Engineer: How does a nanobody grip a loop-rich surface where acidic side chains, which are costly to pull out of water, lie among nonpolar ones? The target is restriction endonuclease subunit S from Corynebacterium, possibly just one domain of it.

Target: MPVVDSSIWQEFVIGDLFEVKTSRTYAVRELEEITVGDEETINYVVRTKFNNGIKYRVHNTNELVVCPAGTISFGAENSVFFYQDEDYVVGRDVAYVDTQHLSRKVCLFLTAVLNTLTNRYSYD

Starting nanobody: QVQLVESGGGLVQAGGTLKLSCAASGSILSLNRMAWYRQAPGKQRELVASINSRGSTQYADSVKGRFTISKDNAENTLYLRMNSLKPEDTAVYYCKARYWYDRYTVVYWGQGTQVTVSS

The two are predicted to dock like this:
Amino acid sequence: MPVVDSSIWQEFVIGDLFEVKTSRTYAVRELEEITVGDEETINYVVRTKFNNGIKYRVHNTNELVVCPAGTISFGAENSVFFYQDEDYVVGRDVAYVDTQHLSRKVCLFLTAVLNTLTNRYSYD
Amino acid sequence: QVQLVESGGGLVQAGGTLKLSCAASGSILSLNRMAWYRQAPGKQRELVASINSRGSTQYADSVKGRFTISKDNAENTLYLRMNSLKPEDTAVYYCKARYWYDRYTVVYWGQGTQVTVSS
């Protein structure tokens, strides 16, 4: 029986306002950077603030546990939020906000809001 | 359990067009990624095209501009429209579906459909 517990939503702080999920994380040596186009590929998202969080593309082997497209990734330590238009695998300390049922436009707006709030909160 | 059934293969002249279909059945219709692969005689199975749940696509270099992958979520069907077919496209074409939970991934393959392109 699916149950939405509305009492949880009323007590969130800013950092807990959204459903945050984690996934299996991968170190660079567990992955193979793509060099030829004969295999399915996937983005490798890490803690960088550049390139939408993407380090490079890797072979998307059948064993990889992926984060779904349409979610917002962020590094746990430096909360820089990125909307991920494609599915991805994550490096150490990367989590995501589960926004799969929201439109792309809403996700982009939310991403901007999240980044603004984290910067502004640090000055108060 | 998910079953994948390909159809639409056949014999076609070079320069021709085919549309492959892959009907998915079973309990896993919110598939996260689907793909077409092909295997020519004496060669390894290779990626042709893939599409994720948001419609983002990848194509092998050898088919870019000629092939289009698409899906119909309401009918649980994956398509491959193949234009400007060449003899080199002759292969068995396989449908692949990948479904993942937070910690687990499951892969399903179809039985394949033969495409033969004559000169």

Analyst: It has to replace that water with suitable polar partners while covering the nonpolar surface. All structures and binding changes here come from a computational model's assessment of predicted interfaces, not from measurement. Numbering runs sequentially along each chain, without an antibody scheme.

Engineer: What about S50R/D102W, in the binder's CDR2 and CDR3?

Analyst: The starting design has no reliable pose, so neither original residue has known partners. The variant underperforms in silico. Its placement is also uncertain, leaving no contacts to explain why.

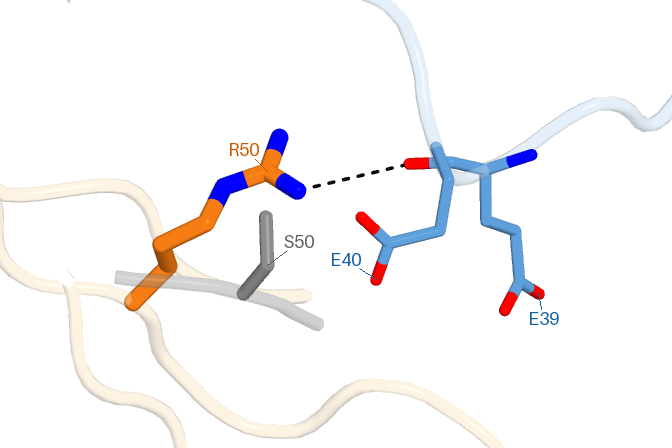
S50R is shown near target E39 and E40, with the old side chain gray, the new one orange and target residues blue. Here and below, any dashes link polar atoms that lie close in one sampled model; only those that persist from model to model count as bonds in the text.

Engineer: And S50K alone?

Analyst: Against the same starting design, this too underperforms in silico. It yields no trustworthy pose, so positive charge here does not seem enough to anchor the binder.

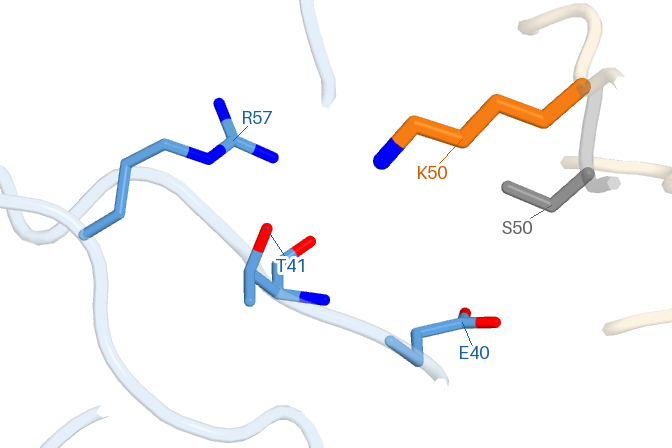
S50K is shown with target E40, T41 and R57.

Engineer: What does Y104V/T105E do in CDR3?

Analyst: Neither old residue has an assignable contact, and in silico the pair underperforms. It removes an aromatic ring and adds an acid, but without a settled pose the cause is unclear.

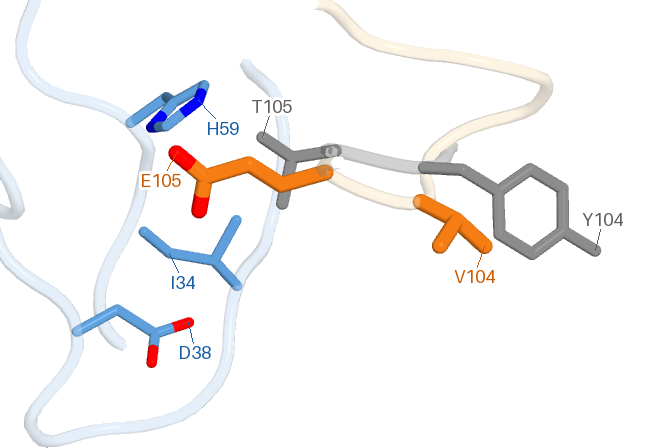
Y104V/T105E is shown near target I34, D38 and H59, with the old binder laid onto the new pose.

Engineer: What about R103N, in the same loop?

Analyst: R103 likewise has no defined partner. This variant outperforms the start in silico and becomes the parent sequence. A credible pose appears, with N103 resting against target S23 and hydrogen bonding to the backbone of R24. A short, neutral amide may fit beside that target arginine more easily than another long cation.

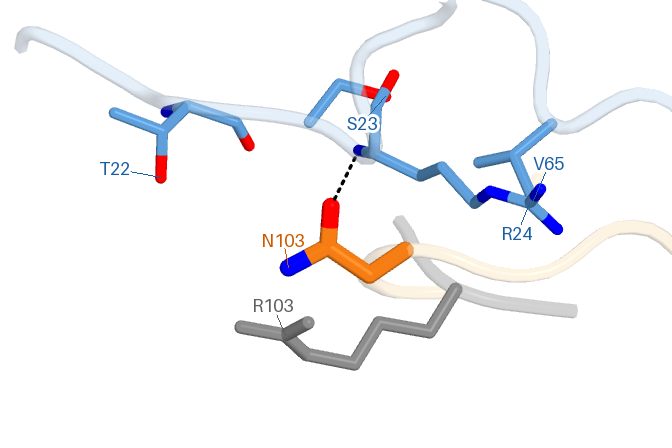
R103N is shown with target T22, S23, R24 and V65.

Engineer: How does R33H/R98Q fare?

Analyst: In the parent sequence, R33 of CDR1 forms salt bridges with target E40 and D87, while R98 of CDR3 hydrogen bonds to target N60 and the T61 backbone. The variant underperforms by a wide margin in silico, and the pose is no longer dependable. Shorter, largely uncharged replacements probably cannot sustain that network, though the two losses cannot be separated.

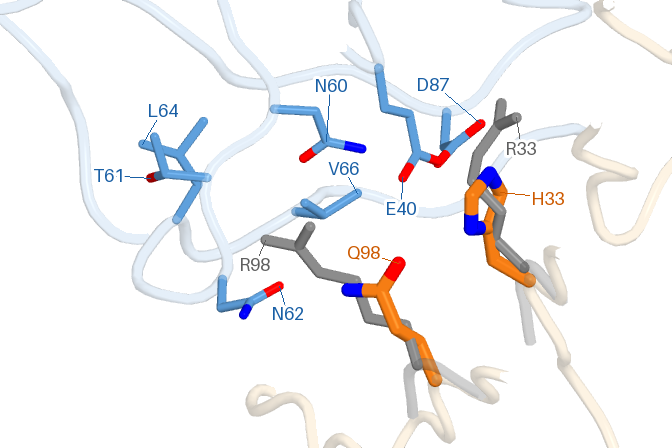
R33H/R98Q is laid onto the earlier design's pose, with target residues including E40, N60, T61 and D87.

Engineer: And Q58K/W100M?

Analyst: Q58 in CDR2 hydrogen bonds to both the side chain and backbone of target T41, and W100 in CDR3 lies against target V66 and D87. Together the mutations underperform heavily in silico, with no convincing pose. Lysine cannot both donate and accept hydrogen bonds as glutamine does, and methionine offers less surface than tryptophan. Either could matter.

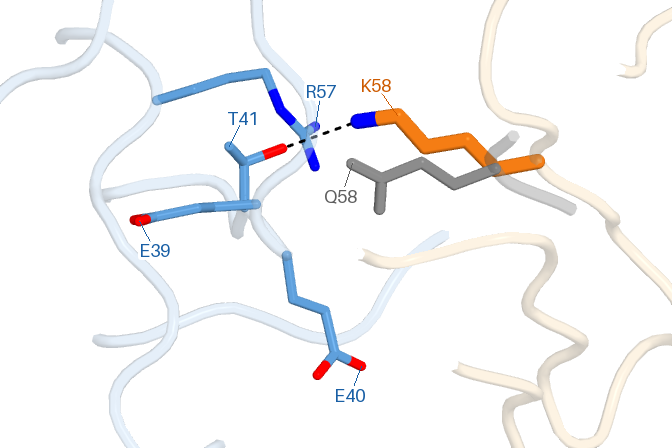
Q58K is shown with target E39, E40, T41 and R57.

Engineer: What happens with N52K in CDR2?

Analyst: N52 only grazes target A69, D85, E86 and D87. In silico, lysine underperforms sharply, and the binder's placement becomes uncertain. Despite the nearby acids, there may be too little room for a long side chain.

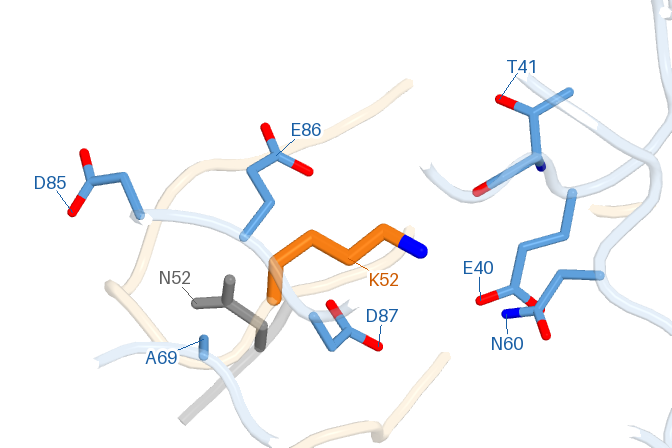
N52K is laid onto the earlier design's pose, with target residues including A69, D85, E86 and D87.

Engineer: What about V107G in CDR3?

Analyst: V107 leans on target N62. The variant greatly underperforms in silico and has no reliable pose. Glycine removes that packing and may also loosen the base of the loop.

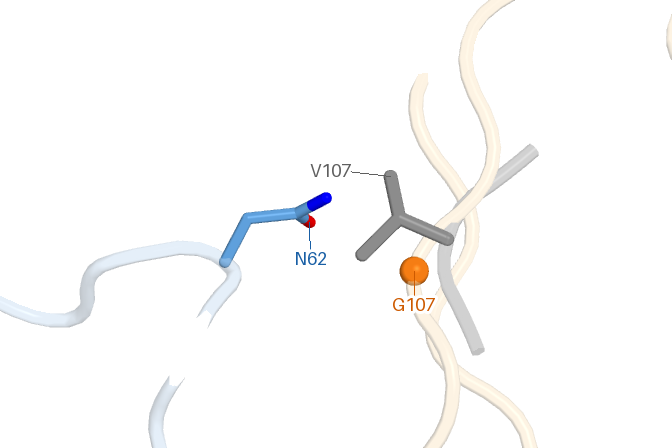
V107G is shown with target N62.

Engineer: And R33P/N52I together?

Analyst: R33 bridges target E40 and D87, and N52 brushes the stretch from D85 to D87, as well as A69. The pair underperforms severely in silico, again without a credible pose. Neither new side chain can hydrogen bond to those acids, and proline may distort the backbone too.

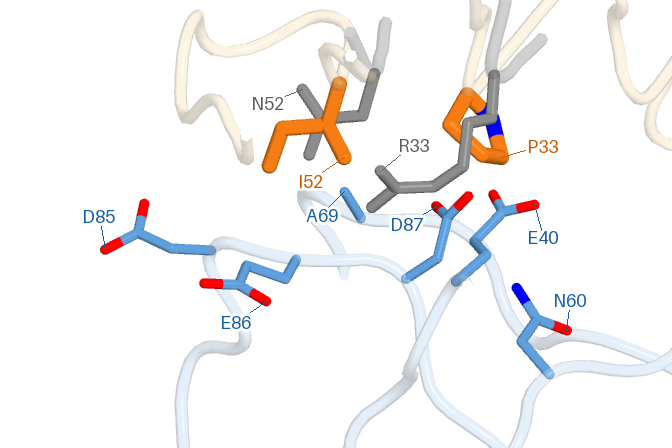
R33P/N52I is shown with target residues including E40, A69, D85, E86 and D87.

Engineer: What does K96R/Y104Q change in CDR3?

Analyst: K96 makes a salt bridge with target E40 and a hydrogen bond to N62, while Y104 skims target V65. This pair outperforms in silico and is carried forward. R96 keeps the salt bridge without the N62 bond, and Q104 has no consistent partner. Elsewhere, binder S50 gains a hydrogen bond to target E40, and binder N52 one to D87. Better pairing of those acids may explain the gain, but neither mutation is isolated.

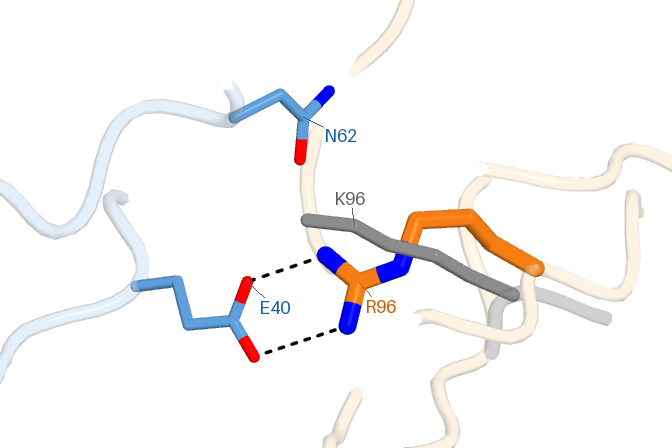
K96R is shown with target E40 and N62.

Engineer: What if that glutamine changes, with Q104D?

Analyst: Q104 has no steady hold on the target, yet aspartate underperforms drastically in silico. The pose becomes unreliable, which the contacts do not explain.

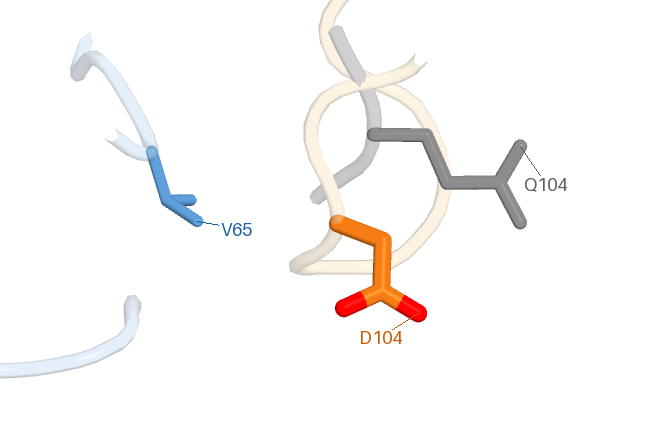
Q104D is shown with target V65.

Engineer: How about N32I/W100M?

Analyst: N32 in CDR1 makes no lasting contact, and W100 covers target V66 and D87. In silico the combination outperforms, becoming the parent sequence. I32 now lies against V66 and D87, while M100 sits on target P68. Binder T105 gains a hydrogen bond to the V66 backbone. Binder R98 trades packing on target N62 for a hydrogen bond to it, and loses its bond to the L64 backbone. Isoleucine plausibly fills the space that tryptophan vacates, which could be why W100M fares differently here than alongside Q58K.

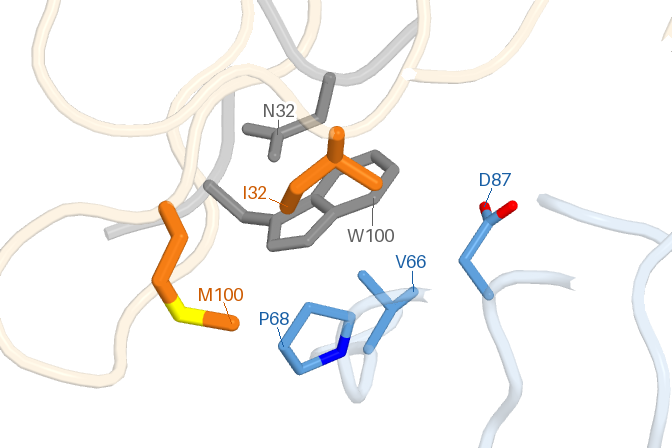
N32I/W100M is shown with target V66, P68 and D87.

Engineer: What about reverting with R96K?

Analyst: R96 holds the salt bridge to target E40. Lysine performs about equally in silico, so arginine stays. K96 keeps the bridge and bonds to target N62, while binder S50 and R98 lose their bonds to E40 and N62, respectively. R98 gains packing on target V66, and binder R54 bonds to the target L102 backbone. Positive charge seems to matter more than which residue supplies it.

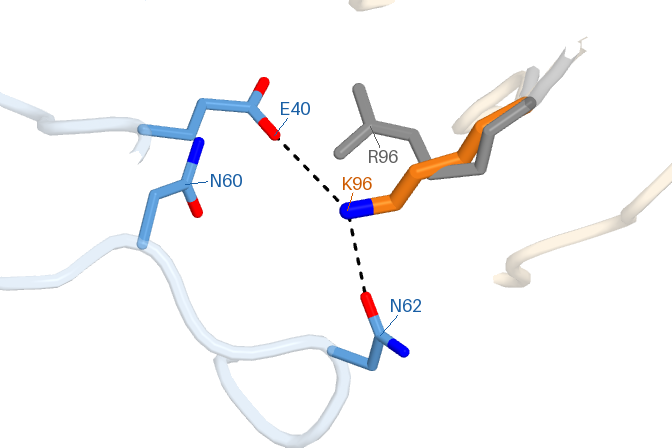
R96K is shown with target E40, N60 and N62.

Engineer: And Q104D on the current parent sequence?

Analyst: Here Q104 lightly touches target V65. This time the mutation outperforms in silico and is kept. D104 still only grazes V65, but binder R54 bonds to the target L102 backbone, and R98 gains packing on V66 while losing its N62 bond. Those shifts also accompany R96K, so they hardly explain the gain. Only N32I/W100M separates the two Q104D variants, suggesting that the effect depends on the surrounding loops.

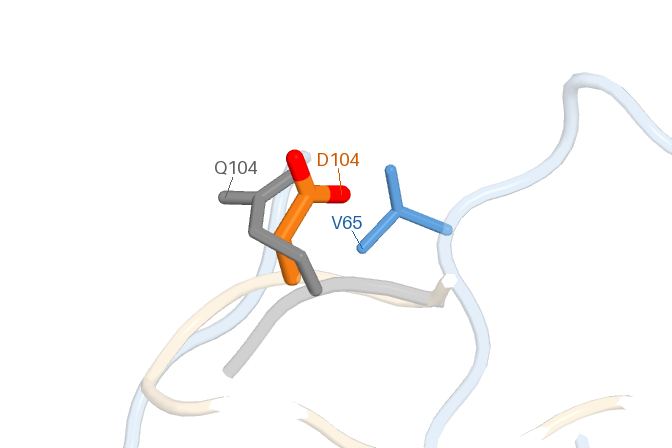
Q104D is shown with target V65.

Engineer: What does its neighbor do with T105N?

Analyst: T105 rests on target V66. Asparagine outperforms it in silico and is retained. N105 lies against both V65 and V66 and hydrogen bonds to the V66 backbone, so its amide may reach this segment better. Binder S50 gains packing on target E40, while the R54 bond to L102 and the V107 packing on N62 disappear.

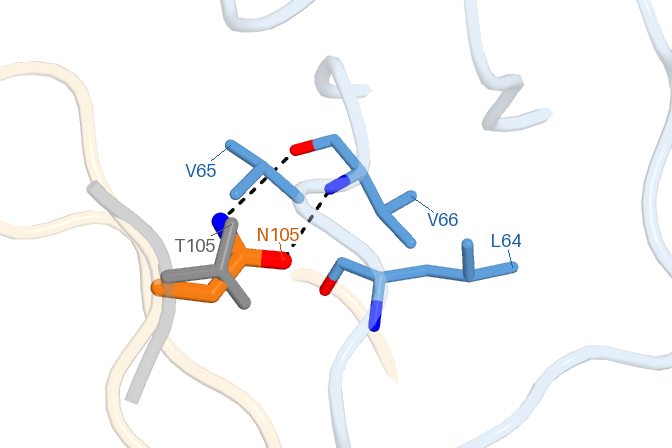
T105N is shown with target L64, V65 and V66.

Engineer: Which design comes out best overall?

Analyst: That one, carrying N32I/K96R/W100M/R103N/Y104D/T105N. It far outperforms the start in silico, with a confidently predicted interface.

Final nanobody: QVQLVESGGGLVQAGGTLKLSCAASGSILSLIRMAWYRQAPGKQRELVASINSRGSTQYADSVKGRFTISKDNAENTLYLRMNSLKPEDTAVYYCRARYMYDNDNVVYWGQGTQVTVSS

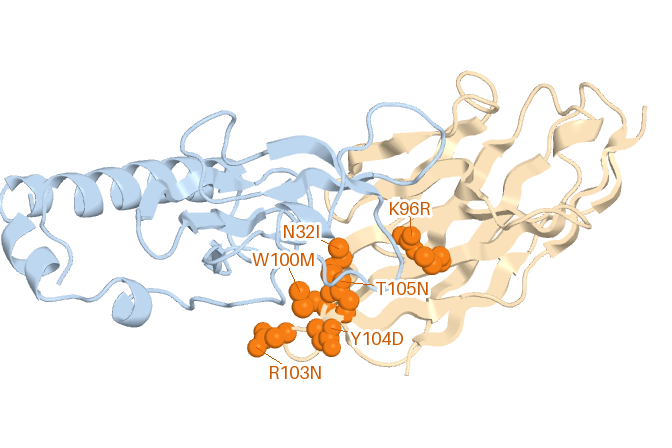
The final complex shows the target in pale blue, the binder in pale orange and side chains differing from the start as orange spheres.

Engineer: So what does this target want from a binder?

Analyst: The predictions favor cations and hydrogen bond donors around its acids. Binder R33 pairs with target E40 and D87, and arginine or lysine at 96 also pairs with E40. Binder Y37 and S50 hydrogen bond to E40, N52 to D87, S56 to E86 and Q58 to T41.

Along the target's loop from N60 to P68, they favor binder R98 and N105 for backbone hydrogen bonds, with nonpolar I32 and M100 covering V66 and P68. Asparagine at 103 is favored over arginine, although its early contacts do not persist, and aspartate at 104 helps only in the background containing I32 and M100.

They argue against lysine at 52, glycine at 107 and the combinations that replace R33 or Q58. Lysine at 50 is also disfavored, though only examined before a pose emerges. Even on this acidic surface, positive charge appears useful only where it fits.